Designing a minibinder against ribose-5-phosphate isomerase B

The target is the probable ribose-5-phosphate isomerase B of Mycoplasma pneumoniae. Its binding site spans a helix face, neighboring strands and an acidic loop.

Target sequence: MQMNHPIYIASDHTGLELKSLVIKHLEQQKLQVIDLGPTELDPLDDYPDYAFLLAQTMQANPNSLGILICGTGVGVCMAANKAKGILAALVVDSKTAALARQHDDANVLCLSSRFVVPEENIKIVDEFLQAQFEGGRHSKRVGKIIAYEREK

The starting design, a helical minibinder of 70 residues: QEEEEEEERRFESLAKLFAALLKQAEKLSEKNVINAFRRLIKALGLEEYEEELIKAFEAAAEEVREKRRQ

The two are predicted to dock like this:
Amino acid sequence: MQMNHPIYIASDHTGLELKSLVIKHLEQQKLQVIDLGPTELDPLDDYPDYAFLLAQTMQANPNSLGILICGTGVGVCMAANKAKGILAALVVDSKTAALARQHDDANVLCLSSRFVVPEENIKIVDEFLQAQFEGGRHSKRVGKIIAYEREK
Amino acid sequence: QEEEEEEERRFESLAKLFAALLKQAEKLSEKNVINAFRRLIKALGLEEYEEELIKAFEAAAEEVREKRRQ
């Protein structure tokens, strides 16, 4: 049974190919994925602009999940985490992908297009999306992050 | 009546995204932003209004660009 969480995905120019592969993979699993772009190469684009667009879209659509791609994944992760309500996790190894959801309630997955091979990135996506936040003692820790954000 | 209220909520959701997309159209390729908007229209089940919504977006984006040039 599939959960009806819309998944938003975006990348800068470095992630076009990986983004297409991820979208195809998720559509084969009959998941709702919405590509926020780019769909045509723009070599002058900047990763923060797509990260901010995705974050704003998620703020308007509660219970959504996001996927962001840039060369290292670091930049989109930093940018997305500046937006209220976003808990972005850079994941470069499928072994820790589920934990980002399970322990930290991450709602945005950040991927490296240049330093993680596509097959591993697909495993990361699957592990992240299949996991659920475990709550319990983790809720208190995540709550500290949320409270700090709210004060600013 | 219930269907009308649900459609109104879909338009309210789209209106919030419209402003976000319009802001990004100044910084990103407008073609890529319009393509994203089409996908959002479809995701919200508002395809019936797609032509009208795209025309409104294009007009708003052009107006923003013209103000920036002046």
């Amino acid at each position: 049974m599939q959960m009806n969480h819309p998944i938003y995905i975006a990348s800068d120019h470095t992630g076009l190919e990986l983004k297409s592969l991820v979208i195809k993979h998720l559509e084969q699993q009959k998941l709702q994925v919405i590509d926020l772009g780019p769909t045509e190469l723009d070599p002058l684009d900047d990763y923060p602009d797509y990260a901010f667009l995705l974050a704003q879209t998620m703020q308007a659509n509660p219970n959504s999940l996001g996927i962001l791609i840039c060369g290292t994944g670091v930049g989109v992760c930093m940018a997305a985490n500046k937006a209220k309500g976003i808990l972005a996790a850079l994941v470069v190894d499928s072994k820790t992908a589920a934990l980002a959801r399970q322990h930290d309630d991450a709602n945005v997955l950040c991927l490296s297009s240049r330093f993680v091979v596509p097959e591993e990135n697909i495993k990361i996506v699957d592990e992240f999306l299949q996991a659920q936040f475990e709550g319990g003692r983790h809720s208190k820790r995540v709550g500290k992050i949320i409270a700090y954000e709210r004060e600013k | 009546q219930e269907e009308e209220e649900e459609e109104e909520r879909r338009f309210e959701s789209l209106a919030k995204l419209f402003a976000a997309l319009l802001k990004q159209a100044e910084k990103l390729s407008e073609k890529n932003v319009i393509n994203a908007f089409r996908r959002l229209i479809k995701a919200l089940g508002l395809e019936e209004y797609e032509e009208e919504l795209i025309k409104a977006f294009e007009a708003a984006a052009e107006e923003v660009r013209e103000k920036r040039r002046q």

Every structure and binding effect described here is computed rather than measured. Each candidate makes changes to the working design, the best binder so far.

Problem. Say whether changing Leu40 to Met raises predicted binding.

Solution. It doesn't; it lowers it. Leu40, in the binder's second helix, rests against target Ile34 and Leu36. The Met variant cannot be placed reliably on the target, so its contacts offer no explanation. The starting design stays.

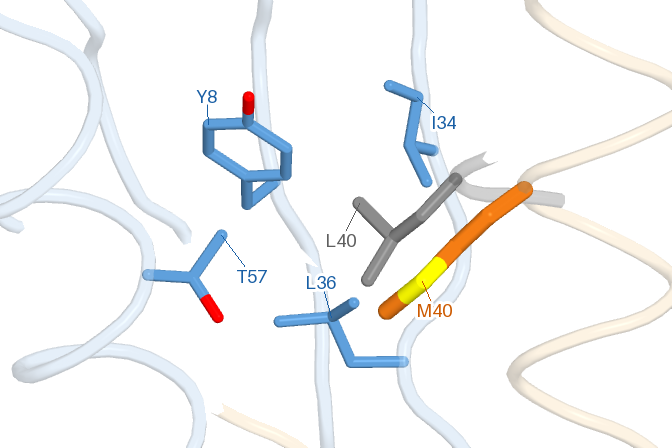
Leu40 to Met near target Tyr8, Ile34 and Leu36, with the old side chain gray, the new one orange and target residues blue. These views use one predicted model apiece and draw its polar contacts as dashes; some don't hold up in repeat predictions, and the text doesn't count them.

Problem. Is the variant with Ala20 to Ile, Gln24 to Phe and Leu28 to Ile predicted to be the better binder?

Solution. Yes, by a large margin, and it becomes the working design. In the first helix, Gln24 meets only target Leu53, whereas Phe24 spreads across Asp49, Phe52, Leu53 and Gln56. Ile20 keeps the contact with target Gln56, and Ile28, in the binder's loop, keeps those with Asp49 and Tyr50. Binder Ser29 and Asn32 also gain hydrogen bonds to target Asp45. The ring probably helps by covering more nonpolar surface, though this candidate cannot separate the three changes.

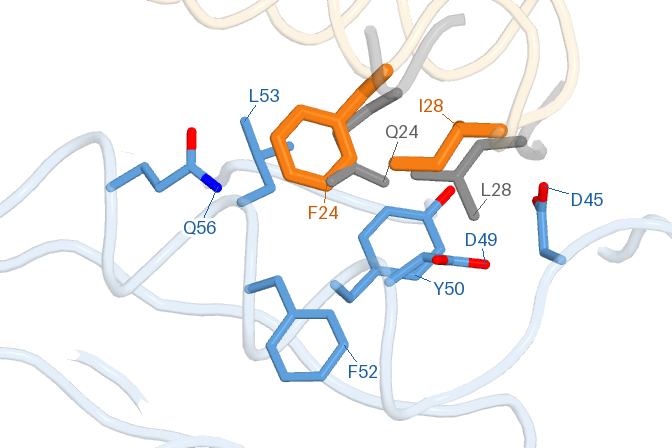
Gln24 to Phe and Leu28 to Ile beside target Asp49, Tyr50, Phe52 and Leu53.

Problem. Does changing Asn32 to Lys and Arg39 to Asn improve predicted binding?

Solution. No, it makes it worse, and the pair is dropped. In the second helix, Asn32 hydrogen-bonds to the backbone of target Thr39 and Glu40; Lys trades this for salt bridges to Asp42 and Asp45. Asn39 retains arginine's hydrogen bond to the target Asp35 backbone but loses its packing there. Exposed charge pairs may be poor replacements for a close fit to the loop backbone.

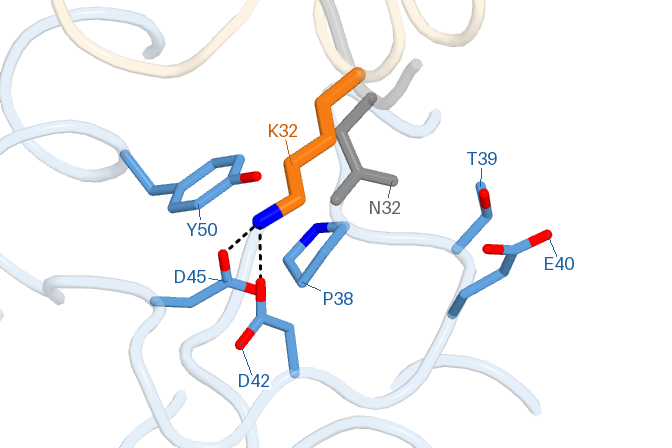
Asn32 to Lys beside target Thr39, Glu40, Asp42 and Asp45.

Problem. Do Leu17 to Ser, Ser29 to Arg and Asn32 to His bring a predicted gain of affinity?

Solution. No, computed affinity falls sharply, and none is kept. Beforehand, Leu17 touches Thr57 on the target helix, while Ser29 and Asn32 hydrogen-bond to the acidic loop. The candidate has no dependable bound structure. Disturbing both regions together may be the cause, but no single change can be blamed.

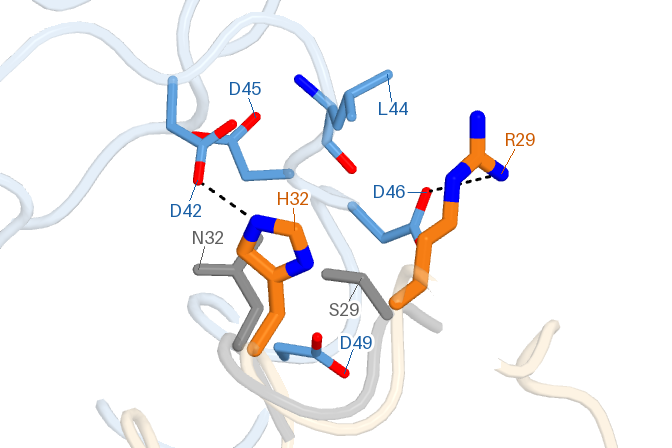
Asn32 to His and Ser29 to Arg near target Asp42, Asp45 and Asp46, with the old binder laid onto the new pose.

Problem. Are Arg39 to Asn and Leu40 to Met, together, predicted to harm or help the complex?

Solution. They help slightly, and both are carried forward. Asn39 preserves the packing and backbone hydrogen bond at target Asp35, while Met40 only grazes target Ile34 and Leu36, where leucine sat snugly. These contacts don't explain the gain. Met40 fares worse alone in the starting design, so its effect may depend on the surrounding sequence.

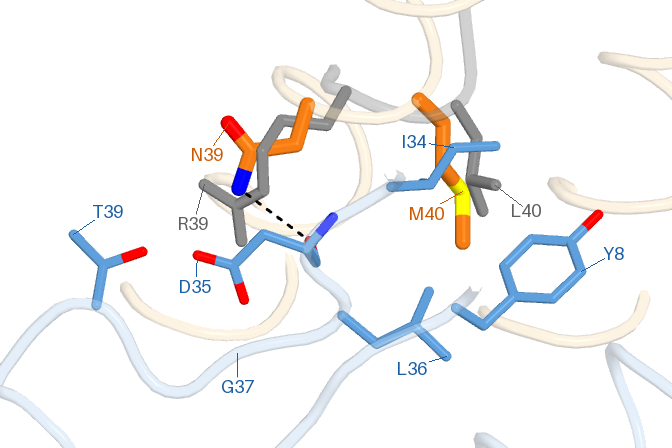
Arg39 to Asn and Leu40 to Met beside target Ile34, Asp35 and Leu36.

Problem. Say whether Ile20 to Asn with Met40 to Leu raises predicted binding.

Solution. It doesn't; the prediction is about flat, and the working design stands. Asn20 still lies against target Gln56 and adds a hydrogen bond to Thr57, while Leu40 settles onto target Leu36. A new hydrogen bond need not be a net gain, since its partners must give up bonds to water.

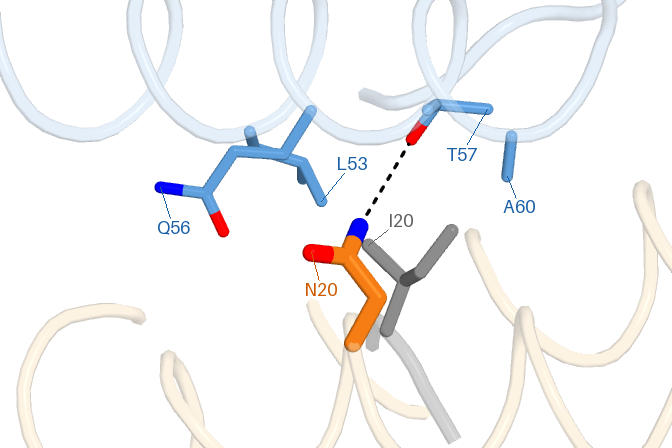
Ile20 to Asn beside target Gln56 and Thr57.

Problem. Is the variant with Glu6 to Leu and Phe24 to Met predicted to be the better binder?

Solution. No, it is predicted far worse and is set aside. Position 6 has no lasting contact with the target either way. Met24 reaches target Phe52 and Leu53 but loses the ring's contacts with Asp49 and Gln56, and the binder shifts. Position 24 is the likelier cause, as a narrow, flexible chain covers a helix face less fully than a ring.

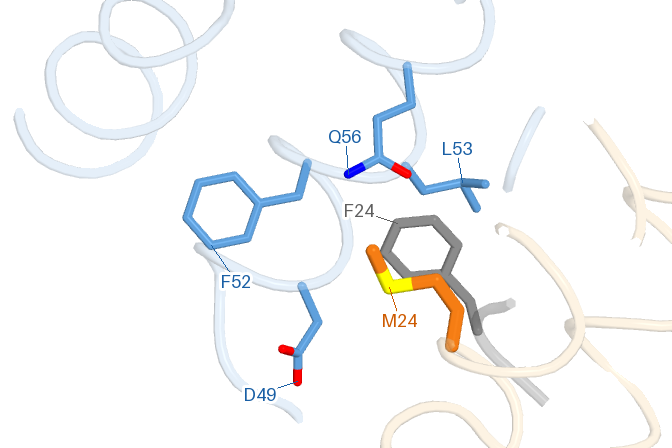
Phe24 to Met beside target Asp49, Phe52, Leu53 and Gln56.

Problem. Does Leu17 to Phe improve modelled binding to the target?

Solution. Yes, and Phe17 joins the working design. From the first helix, leucine touches only target Thr57; phenylalanine also reaches Leu36. Elsewhere, binder Met40 gains contact with target Tyr8, and binder Lys23 hydrogen-bonds to target Gln56. This change stands alone and earns the credit, plausibly because the larger hydrophobic group fills space between the target's helix and loop.

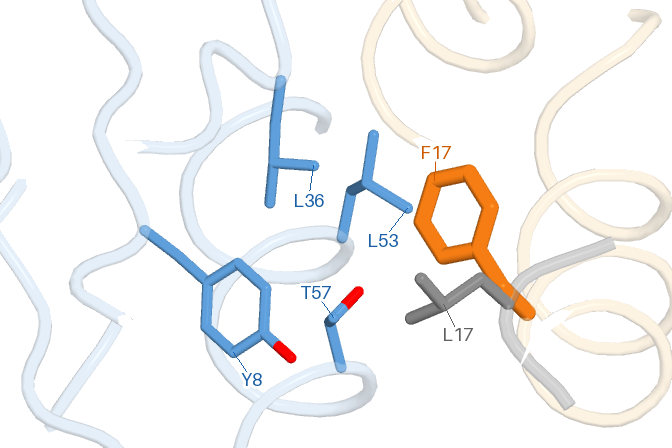
Leu17 to Phe among target Tyr8, Leu36, Leu53 and Thr57.

Problem. Are Lys23 to Asn and Ala43 to Gly expected to give a gain of affinity?

Solution. Yes, predicted affinity improves slightly, and both are kept. Asn23 loses lysine's hydrogen bond to target Gln56. Gly43, in the second helix, keeps a backbone hydrogen bond to target Gln32 but lacks the methyl group that touched target Ile34. Binder Lys16 and Asn39 gain packing against target Ala60 and Asp35, respectively, while binder Ser29 loses contacts with the acidic loop. This mixed exchange gives no clear reason for the gain.

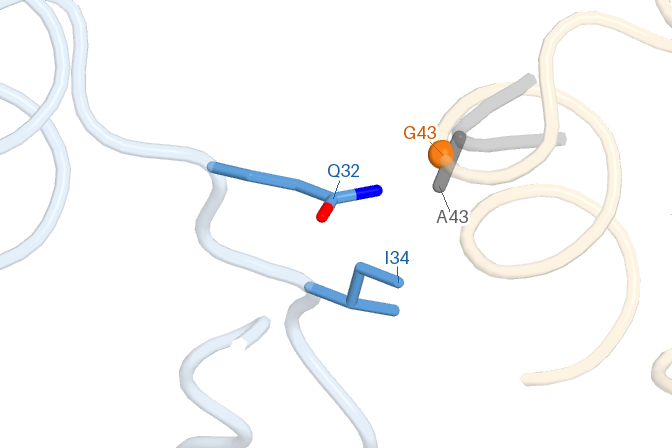
Ala43 to Gly beside target Gln32 and Ile34.

Problem. Are Ser13 to Lys, Phe18 to Met and Val33 to Leu harmful or helpful to the modelled complex?

Solution. Neither; they are roughly neutral and are not adopted. None of the old residues holds on to the target, and of the new ones only Lys13 brushes it, at Asn61. Lying outside the main interface probably explains their small effect.

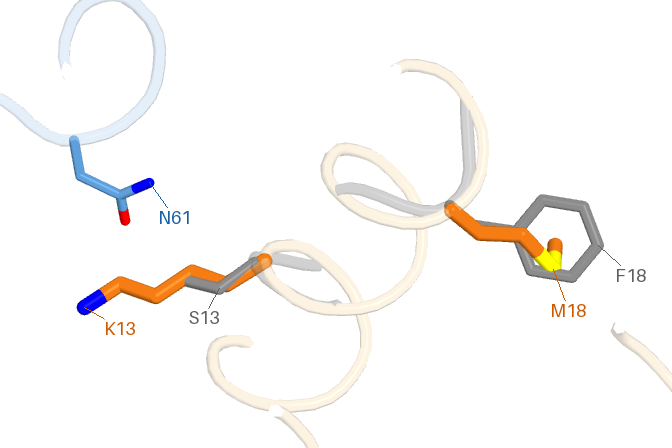
Ser13 to Lys and Phe18 to Met, shown with target Asn61.

Problem. Say whether Glu8 to Arg raises computed binding.

Solution. It doesn't; the result is essentially level, so Glu8 stays. Neither side chain engages the target from this early part of the first helix, which may be why even a charge reversal matters little.

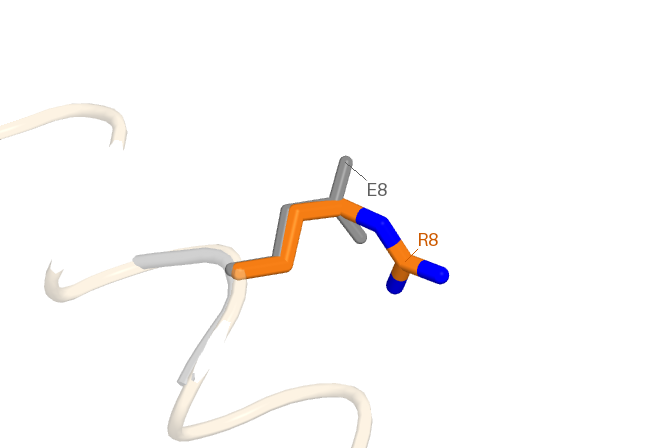
Glu8 to Arg, with no target residue close enough to be drawn.

Problem. Is the variant with Lys16 to Ile and Phe17 to Leu predicted to bind better?

Solution. No, it is predicted worse, and the working design stands. Ile16 scarcely reaches target Ala60, against which lysine rested. Leu17 keeps target Thr57 but loses Leu36, and binder Met40 swaps target Tyr8 and Ile34 for Leu36. This agrees with the earlier benefit of Phe17, although Ile16 may contribute.

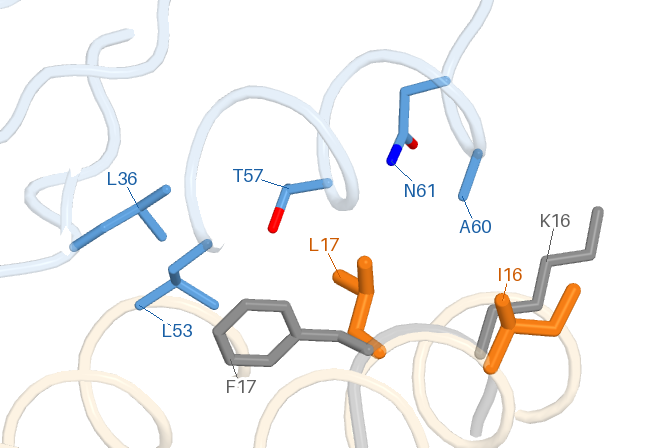
Phe17 to Leu and Lys16 to Ile near target Leu36, Thr57 and Ala60.

Problem. Do Lys16 to Glu, Asn32 to Lys and Ile34 to Glu in the binder improve predicted binding?

Solution. No, they make it far worse, and all are discarded. Glu16 loses most of the contact with target Ala60. Lys32 again exchanges backbone hydrogen bonds at target Thr39 and Glu40 for salt bridges to Asp42 and Asp45. Binder position 34 stays off the interface, though a charge there might unsettle the binder's own fold.

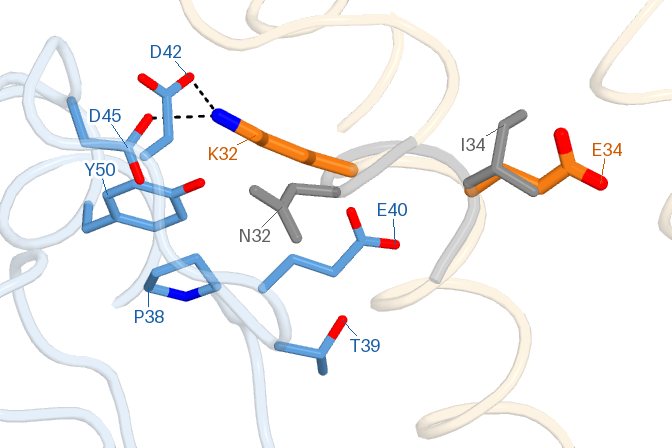
Binder Asn32 to Lys and Ile34 to Glu, with target Thr39, Glu40, Asp42 and Asp45.

Problem. Do Ala19 to Glu and Ile20 to Val yield a computed gain of affinity?

Solution. No, predicted affinity is about unchanged, and neither is retained. Position 19 makes no sustained contact before or after, and Val20 meets target Gln56 as isoleucine does. The smaller branched side chain appears sufficient.

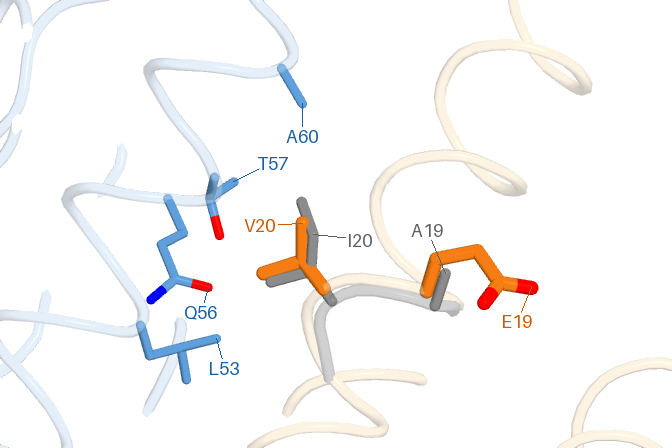
Ile20 to Val and Ala19 to Glu near target Gln56, Thr57 and Ala60.

Problem. Is Asn32 to Ile harmful or helpful to the predicted complex?

Solution. Very harmful, so Asn32 stays. Isoleucine lies against target Pro38, Asp42 and Tyr50, but its side chain cannot hydrogen-bond to the backbone of Thr39 and Glu40. New polar contacts from binder Ser29 and Lys31 do not compensate. This isolated change suggests that the amide's backbone bonds matter, consistent with the poor results of the Lys and His candidates.

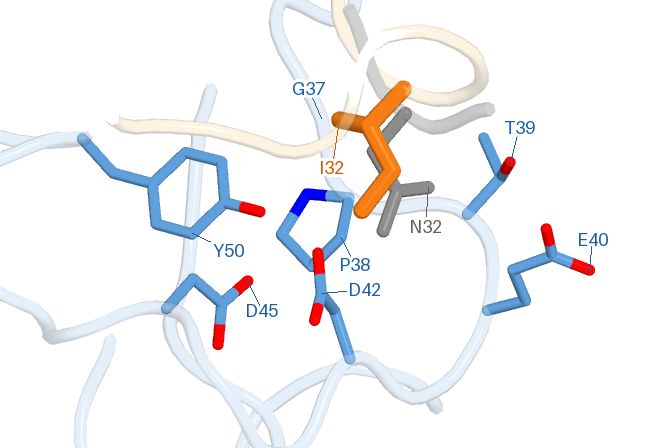
Asn32 to Ile among target Pro38, Thr39, Glu40, Asp42 and Tyr50.

The best design overall carries Leu17 to Phe, Ala20 to Ile, Lys23 to Asn, Gln24 to Phe, Leu28 to Ile, Arg39 to Asn, Leu40 to Met and Ala43 to Gly. It is predicted to bind far better than the start, with a confidently modelled interface.

Final sequence: QEEEEEEERRFESLAKFFAILLNFAEKISEKNVINAFRNMIKGLGLEEYEEELIKAFEAAAEEVREKRRQ

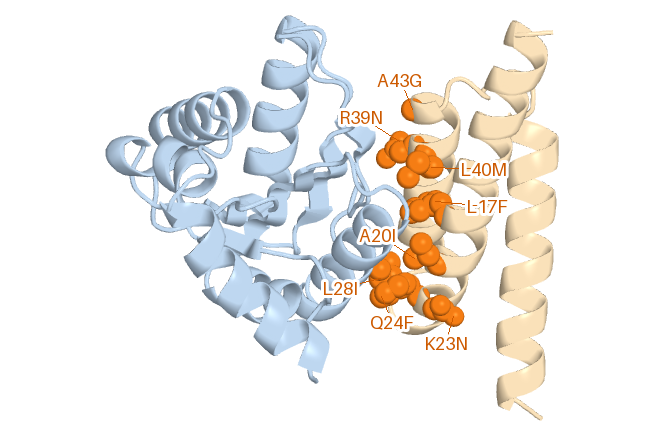
The whole final complex, with the target pale blue, the binder pale orange and side chains that differ from the start as orange spheres.

Against this target, the predictions favor aromatic rings at binder positions 17 and 24, the first spanning target Leu36 and Thr57, the second covering the helix around Phe52 and Leu53. They also favor Asn at binder position 32, bonded to the backbone of target Thr39 and Glu40. Hydrophobic binder residues at 21, 28, 36 and 40 add supporting contacts, while Asn35 and Asn39 hydrogen-bond to target Thr39 and Asp35. Binder position 20 appears to accept Ile, Val or Asn.

The predictions argue against replacing either ring with a slimmer side chain, and against trading Asn32 for a hydrophobic or positively charged residue, however inviting the target's acidic loop looks.